Designing a minibinder against a Treponema DUF6884 protein

The target was a DUF6884 domain-containing protein from Treponema, and the sequence used may represent a single domain. Its binding site was a highly charged surface of helices and loops surrounding a glycine with an accessible backbone.

Target sequence: MKKIVLISCSKEKEPGKHRAEDLYIGNLYKKELAYAKHVIKPDMIFILSDEYHLLELPAEVARYEVDLKKQTPDEQKAWAQKVLASLKEKTDIEKDEFIILAGETHFRYLKPALKNCSTPLHEKGRIGEQEHWLKEELAKRGIKV

Starting minibinder, 63 residues: QSLAGLSGPEFLRALKHRLYFYLFRRFREAAAARRAAQGGAATEEEEEEDDEAFNRVFDYTFN

A model of the two together, with the target as the first chain:
């Protein structure tokens, strides 16, 4: 049994081609990544990408303008199925523990297919409250992002 | 969480945390009232932009 963290991407991206972890530059994203790396310390971290579905942190990718929130429910379901296909290749979706640091658009159709899954940011409220909570948790451990 | 017995830095962080939720609630209520007076509700994107702006001002003011 492994511990797997899935983090949301951001709309804000560096121009050009980058390692996936460096492509996304949004404030919430940066805190999610830091929280995963320094607080959760999982066996694996993946990025939920609107264009690329599931990215490992070192994967080299280019910016894109796809926005999952603007797609239909059927398109969002199709996105989730592609994410699940990739997860099945890299993890055990029946036995591994999944911690999803993402909003409802990204977890809605993904979470029901994962046996052991949690969405801890959802309980914190809106995006502003989630970012504030992450900032405070990091600050308790001496980490500034 | 009780503020009694907290160290100086821990006390300031706890106070700032309580202040955040008070001000954020007031901000949300005011934004919602403004939009309702205009006959609408915020989209998710508008809420995210509002939240980011609020956090930026809060952090500048209190950090």
């Amino acid at each position: 049994m492994k511990k797997i963290v899935l983090i949301s991407c951001s709309k804000e991206k560096e121009p050009g081609k980058h390692r996936a972890e460096d492509l996304y530059i949004g404030n919430l994203y940066k805190k999610e990544l830091a929280y995963a790396k320094h607080v959760i310390k999982p066996d694996m971290i993946f990025i939920l990408s609107d264009e690329y579905h599931l990215l490992e942190l070192p994967a080299e990718v280019a910016r894109y303008e796809v926005d999952l929130k603007k797609q239909t429910p059927d398109e969002q379901k199709a996105w989730a199925q592609k994410v699940l296909a990739s997860l099945k290749e890299k993890t055990d979706i029946e036995k591994d523990e999944f911690i999803i640091l993402a909003g409802e658009t990204h977890f809605r159709y993904l979470k029901p297919a994962l046996k052991n899954c949690s969405t801890p940011l959802h309980e914190k409220g809106r995006i502003g409250e989630q970012e504030h909570w992450l900032k405070e948790e990091l600050a308790k451990r001496g980490i500034k992002v | 969480q009780s503020l009694a017995g907290l160290s100086g830095p821990e006390f300031l962080r706890a106070l700032k945390h309580r202040l955040y939720f008070y001000l954020f609630r007031r901000f949300r209520e005011a934004a919602a009232a403004r939009r309702a007076a205009q006959g609408g509700a915020a989209t998710e994107e508008e809420e995210e932009e509002d939240d980011e702006a609020f956090n930026r001002v809060f952090d500048y003011t209190f950090n």

All structures and binding effects described here were predicted by a model, and none is an experimental finding.

Two binder helices met the site. On the first, Y20, F21 and F24 lay against target E129, and H17 hydrogen-bonded to target H132. The acidic second helix paired with target K11, K69, R126 and K135, while its D51 and N55 hydrogen-bonded to the backbone of target G128. Each candidate was made from the running best, initially this design, and compared with it.

The first candidate, E47R in the second helix, was predicted to be harmful. Glutamate had formed a salt bridge with target R126. Arginine kept touching that residue and added a backbone hydrogen bond, but replacing attraction with like charges probably cost more.

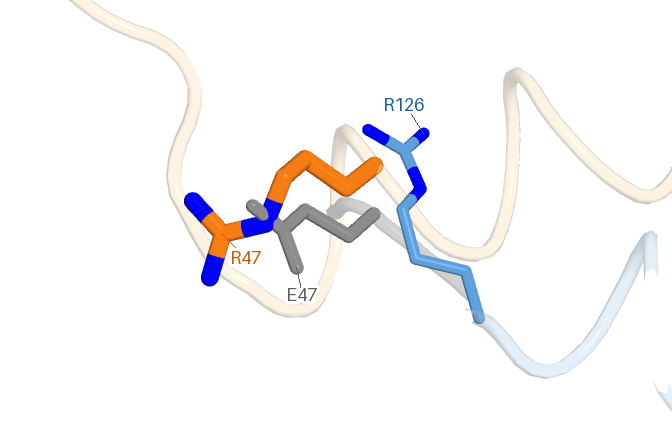
E47R beside target R126, with the old side chain gray, the new one orange and the target blue. The close-ups each come from a single predicted structure, whose polar contacts are dashed; the description keeps to bonds found in a majority of the models.

D51P, on the same helix, was predicted to be very harmful. Aspartate had engaged both target R126 and the G128 backbone, and the mutant could not be placed reliably. Proline removes the charge and may also have distorted the helix.

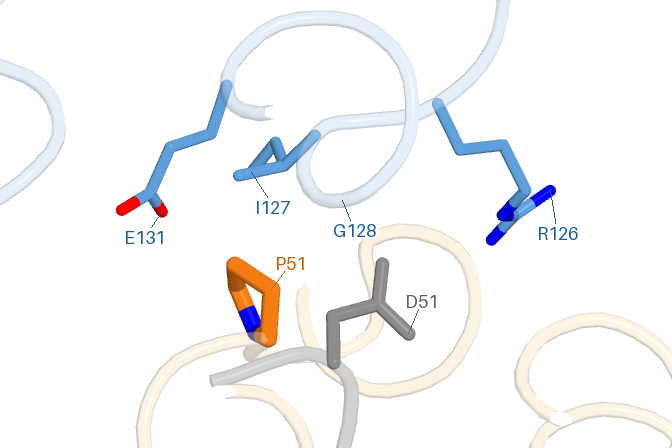
D51P with target R126, I127, G128 and E131.

Together, Y20F and F21H in the first helix were predicted to be helpful. F20 lacked tyrosine's hydrogen bond to target G128 but rested against G128, E129 and H132. Binder H21 touched target E129 and no longer H132, and the links from binder H17 to target H132 and binder D59 to target K135 disappeared. A nonpolar ring may fit well over glycine, though neither mutation was isolated. This candidate became the running best.

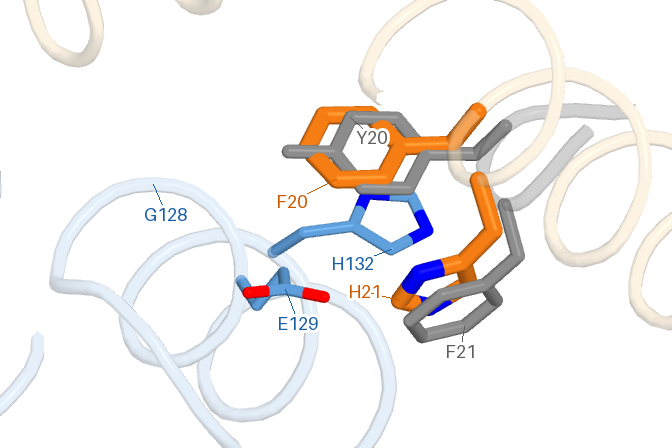
Y20F and F21H with target G128, E129 and H132.

The combination of K16R, F24L, E45D and E47R was also computed to be helpful. On the first helix, K16 had only grazed target H132, whereas R16 formed a salt bridge with target E136. The smaller L24 kept contact with target E129 but left G128. On the second helix, D45 paired with target K69 in place of K11, and R47 again traded its salt bridge to target R126 for a backbone hydrogen bond. Binder R28 also gained a salt bridge to target E129. All four mutations were carried forward, although E47R, unfavorable alone earlier, may have been a passenger.

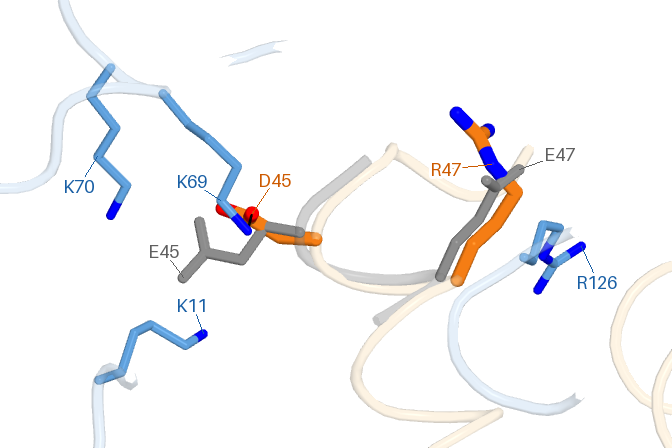
E45D and E47R with target K11, K69, K70 and R126.

A candidate carrying F20K, H21N, D45Y and D59W came out as very harmful in the prediction. It had no dependable binding arrangement. Two packing rings were gone, as were the acids that paired with target K69 and K135 in the running best, so blame could not be assigned.

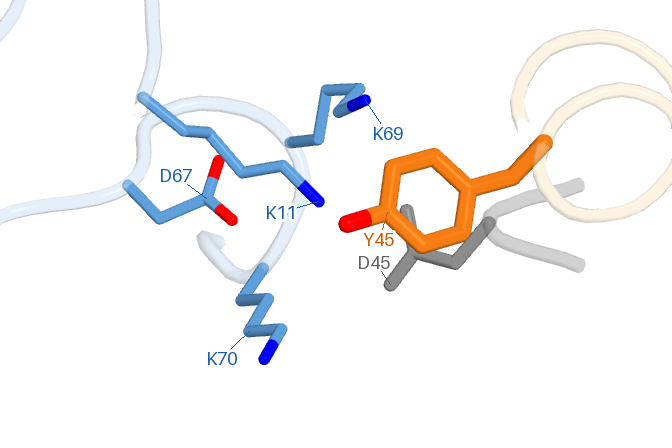
D45Y overlaid on the earlier pose, near target K11, D67, K69 and K70.

E44D was predicted to be harmless but brought no clear gain, so the running best stayed. This second-helix glutamate had only brushed target K69, and the shorter aspartate made no lasting contact. Binder D45 gained a salt bridge to target K70, apparently to little effect.

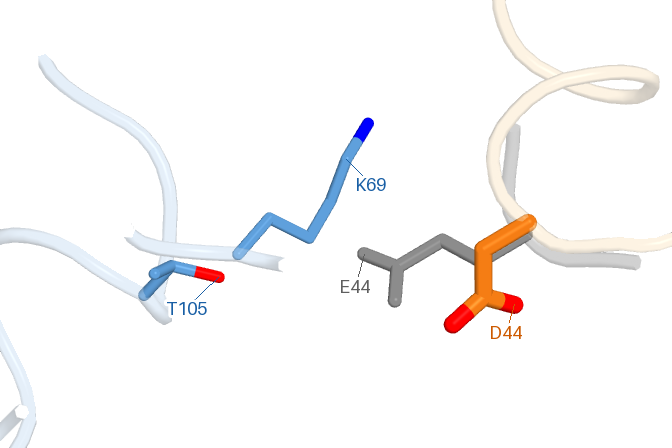
E44D with target K69 and T105.

Pairing F20N with D45Q was predicted to be strongly harmful. N20 touched target H132 but no longer covered G128, and neutral Q45 lost the salt bridge to target K69. The binder shifted, and its N55 lost the hydrogen bond to target G128. Either mutation could have contributed.

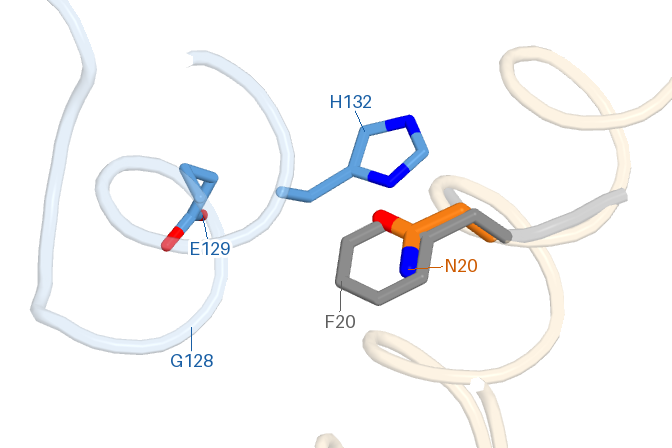
F20N with target G128, E129 and H132.

For H17T with D51V, the predicted effect was very harmful. No trustworthy complex emerged. Valine could reproduce neither aspartate's salt bridge to target R126 nor its hydrogen bond to G128, a plausible cause, although the histidine bonded to target H132 had been replaced too.

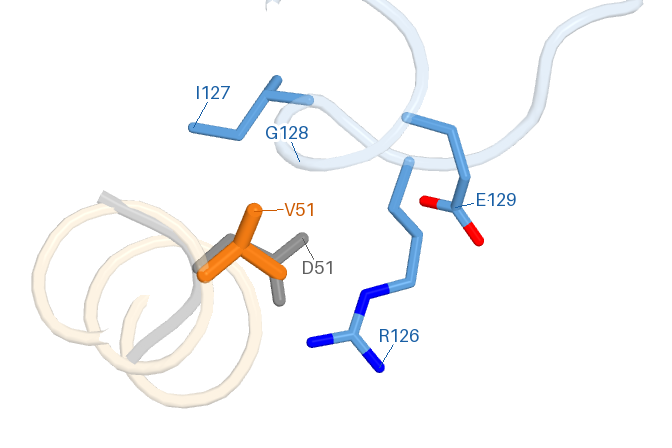
D51V overlaid on the earlier pose, near target R126, I127, G128 and E129.

E52F, in the second helix, was modelled as harmful. Glutamate had touched target I127 while sitting near the like-charged E12. Phenylalanine reached target L28, I127 and E131, but binder R47 lost its backbone hydrogen bond to target R126, and binder D51 lost contact with target I127. The added bulk may have unsettled these neighbors.

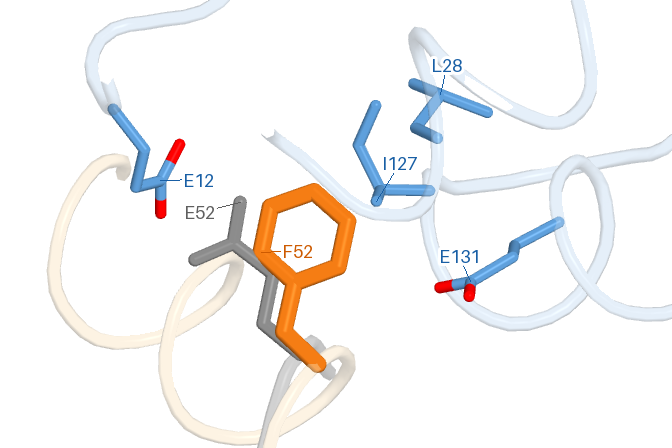
E52F with target E12, L28, I127 and E131.

R28D and E48D together were predicted to be very harmful. Binder R28, on the first helix, had paired with target E129 despite lying beside the positive R126. D28 paired with target R126 instead, and binder F20 slipped off target G128. Since binder D48 kept the contacts with target K69 and I127, the charge reversal seemed the likelier cause.

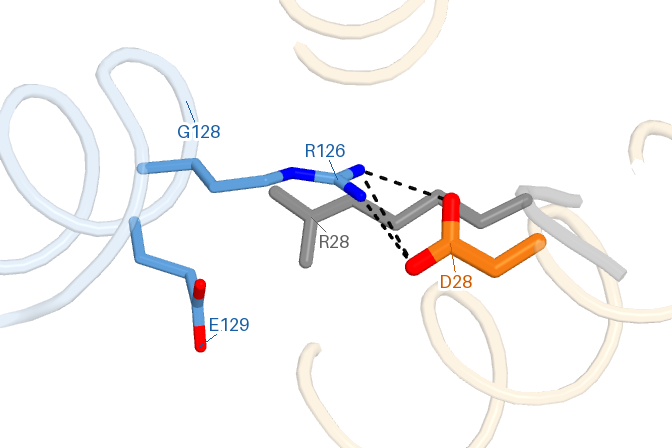
R28D with target R126, G128 and E129.

On its own, F20N was predicted to be severely harmful. The binder could not be positioned with confidence, which suggested that a small polar amide could not replace the ring lying over target G128 and H132.

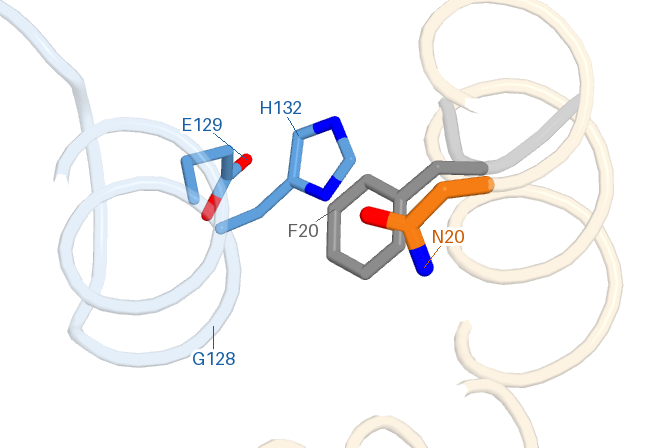
F20N overlaid on the earlier pose, near target G128, E129 and H132.

F20K alone was likewise computed to be very harmful. Lysine might in principle pair with nearby target E129, yet no reliable complex formed. A flexible, charged chain was probably a poor substitute for a flat packing surface.

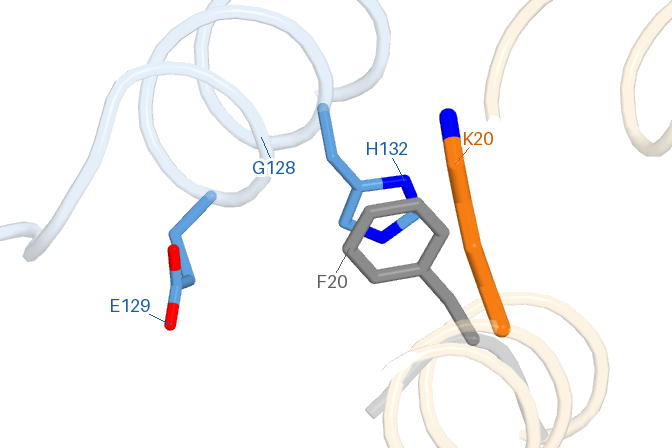
F20K overlaid on the earlier pose, near target G128, E129 and H132.

Combining F20S with E52D was predicted to be very harmful, and left the binder's placement uncertain. The shorter acid might have weakened contact with target I127, but the single mutations at binder position 20 pointed toward the missing ring.

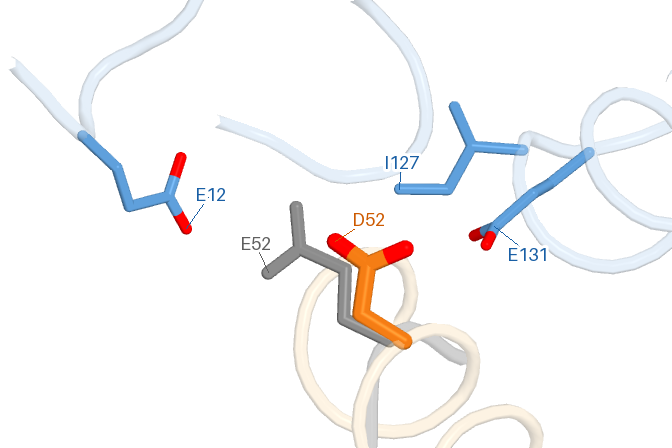
E52D overlaid on the earlier pose, near target E12, I127 and E131.

The prediction for R28F was strongly harmful. Phenylalanine removed the like charge beside target R126, but also the partner for target E129, and no convincing pose remained. That salt bridge seemed to matter more than the repulsion.

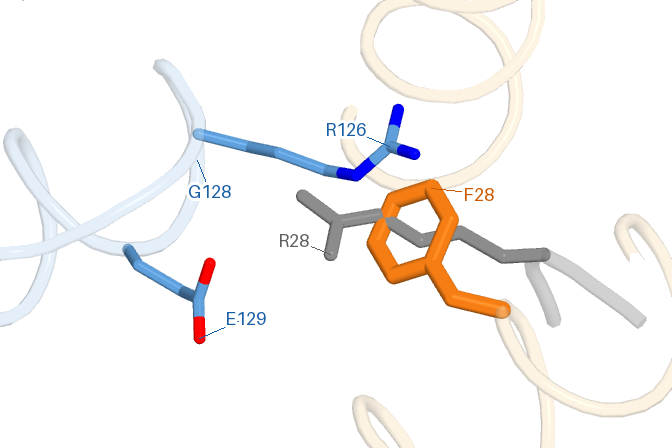
R28F with target R126, G128 and E129.

H17T with F20Y was predicted to be very harmful. Both replaced residues had contacted target H132, and the mutant had no reliable interface to inspect. Tyrosine had been accommodated in the starting design, which cast suspicion on threonine, but H17T was never tested alone.

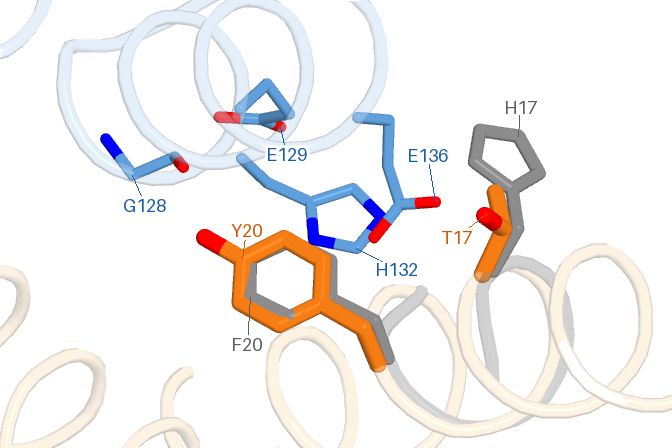
H17T and F20Y overlaid on the earlier pose, near target G128, E129, H132 and E136.

H17D was predicted to be helpful and became the running best. Aspartate kept the hydrogen bond to target H132, while binder H21 lost contact with target E129. A carboxylate may be a better partner for that histidine, though the contacts alone did not explain the gain.

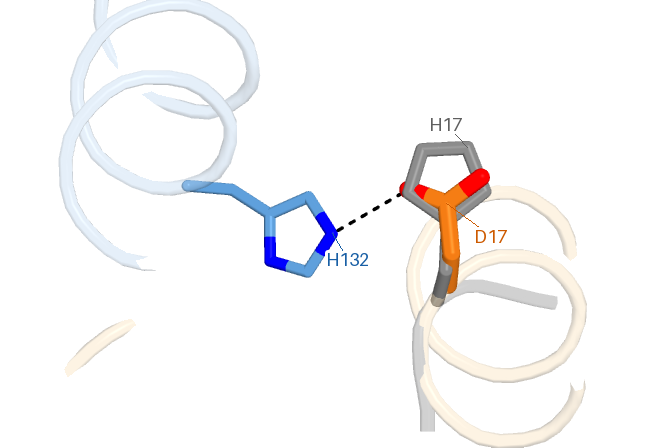
H17D with target H132.

E52W was computed to be harmful. Like phenylalanine, tryptophan extended the contact from target I127 to L28 and E131, and binder N55 gained a hydrogen bond to target E131. Binder R47 again lost its backbone hydrogen bond to target R126. Extra packing here apparently did not repay the disturbance.

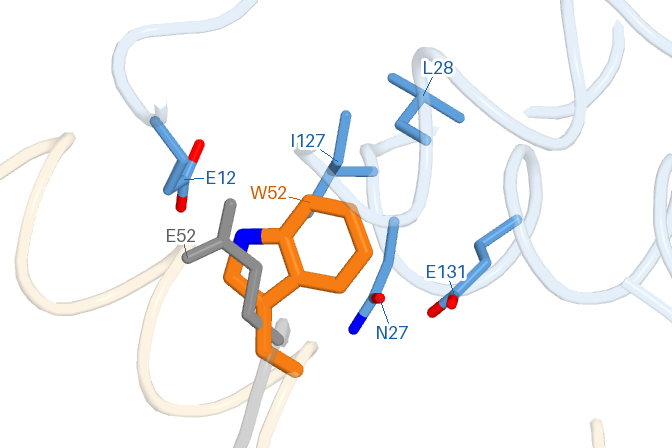
E52W with target E12, N27, L28, I127 and E131.

R28M had a very harmful predicted effect. Methionine lost the salt bridge to target E129 and found no stable partner. Target G128 also lost its packing with binder F20 and its hydrogen bond with binder D51, suggesting that arginine had helped seat the center of the interface.

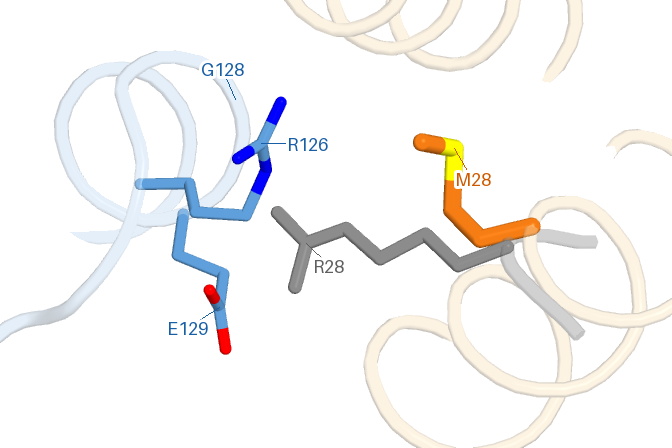
R28M with target R126, G128 and E129.

D51N with D59K was predicted to be severely harmful, and yielded no credible complex. Asparagine neutralized the partner of target R126, while lysine put a positive charge where aspartate had paired with target K135. Either loss could have been responsible.

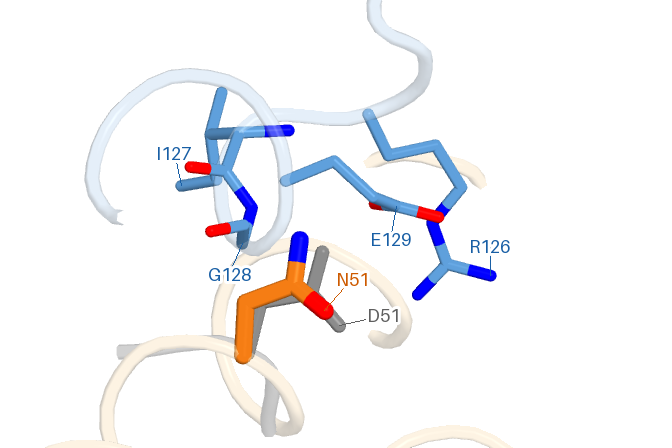
D51N overlaid on the earlier pose, near target R126, I127, G128 and E129.

The overall best design carried K16R, H17D, Y20F, F21H, F24L, E45D and E47R. It was predicted to be far better than the start, with a confidently modelled interface.

Final sequence: QSLAGLSGPEFLRALRDRLFHYLLRRFREAAAARRAAQGGAATEDEREEDDEAFNRVFDYTFN

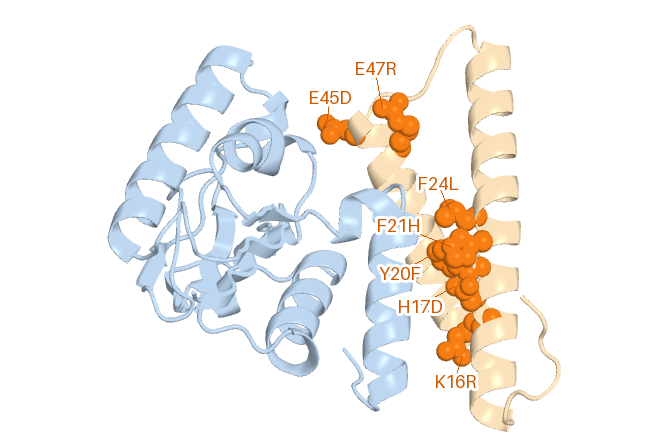
The final complex, with the target pale blue, the binder pale orange and side chains that differ from the start as orange spheres.

The predictions favored a binder centered on target G128. On the first helix, that meant phenylalanine at position 20 over target G128 and H132, arginine at 28 paired with target E129, and aspartate at 17 bonded to target H132. On the second, it meant aspartate at 51, engaging both target R126 and the G128 backbone. Binder N55 added another hydrogen bond to that backbone, and salt bridges surrounded the center: binder R16 to target E136, binder D45 and E48 to target K69, and binder D59 to target K135. The separate worth of these supporting contacts was not established.

The predictions disfavored small polar or charged residues at binder position 20, loss of the arginine at 28, proline at 51 and large aromatics at 52. Combinations containing threonine at 17 or another neutral residue at 51 also fared badly, whereas peripheral position 44 tolerated a shorter acid.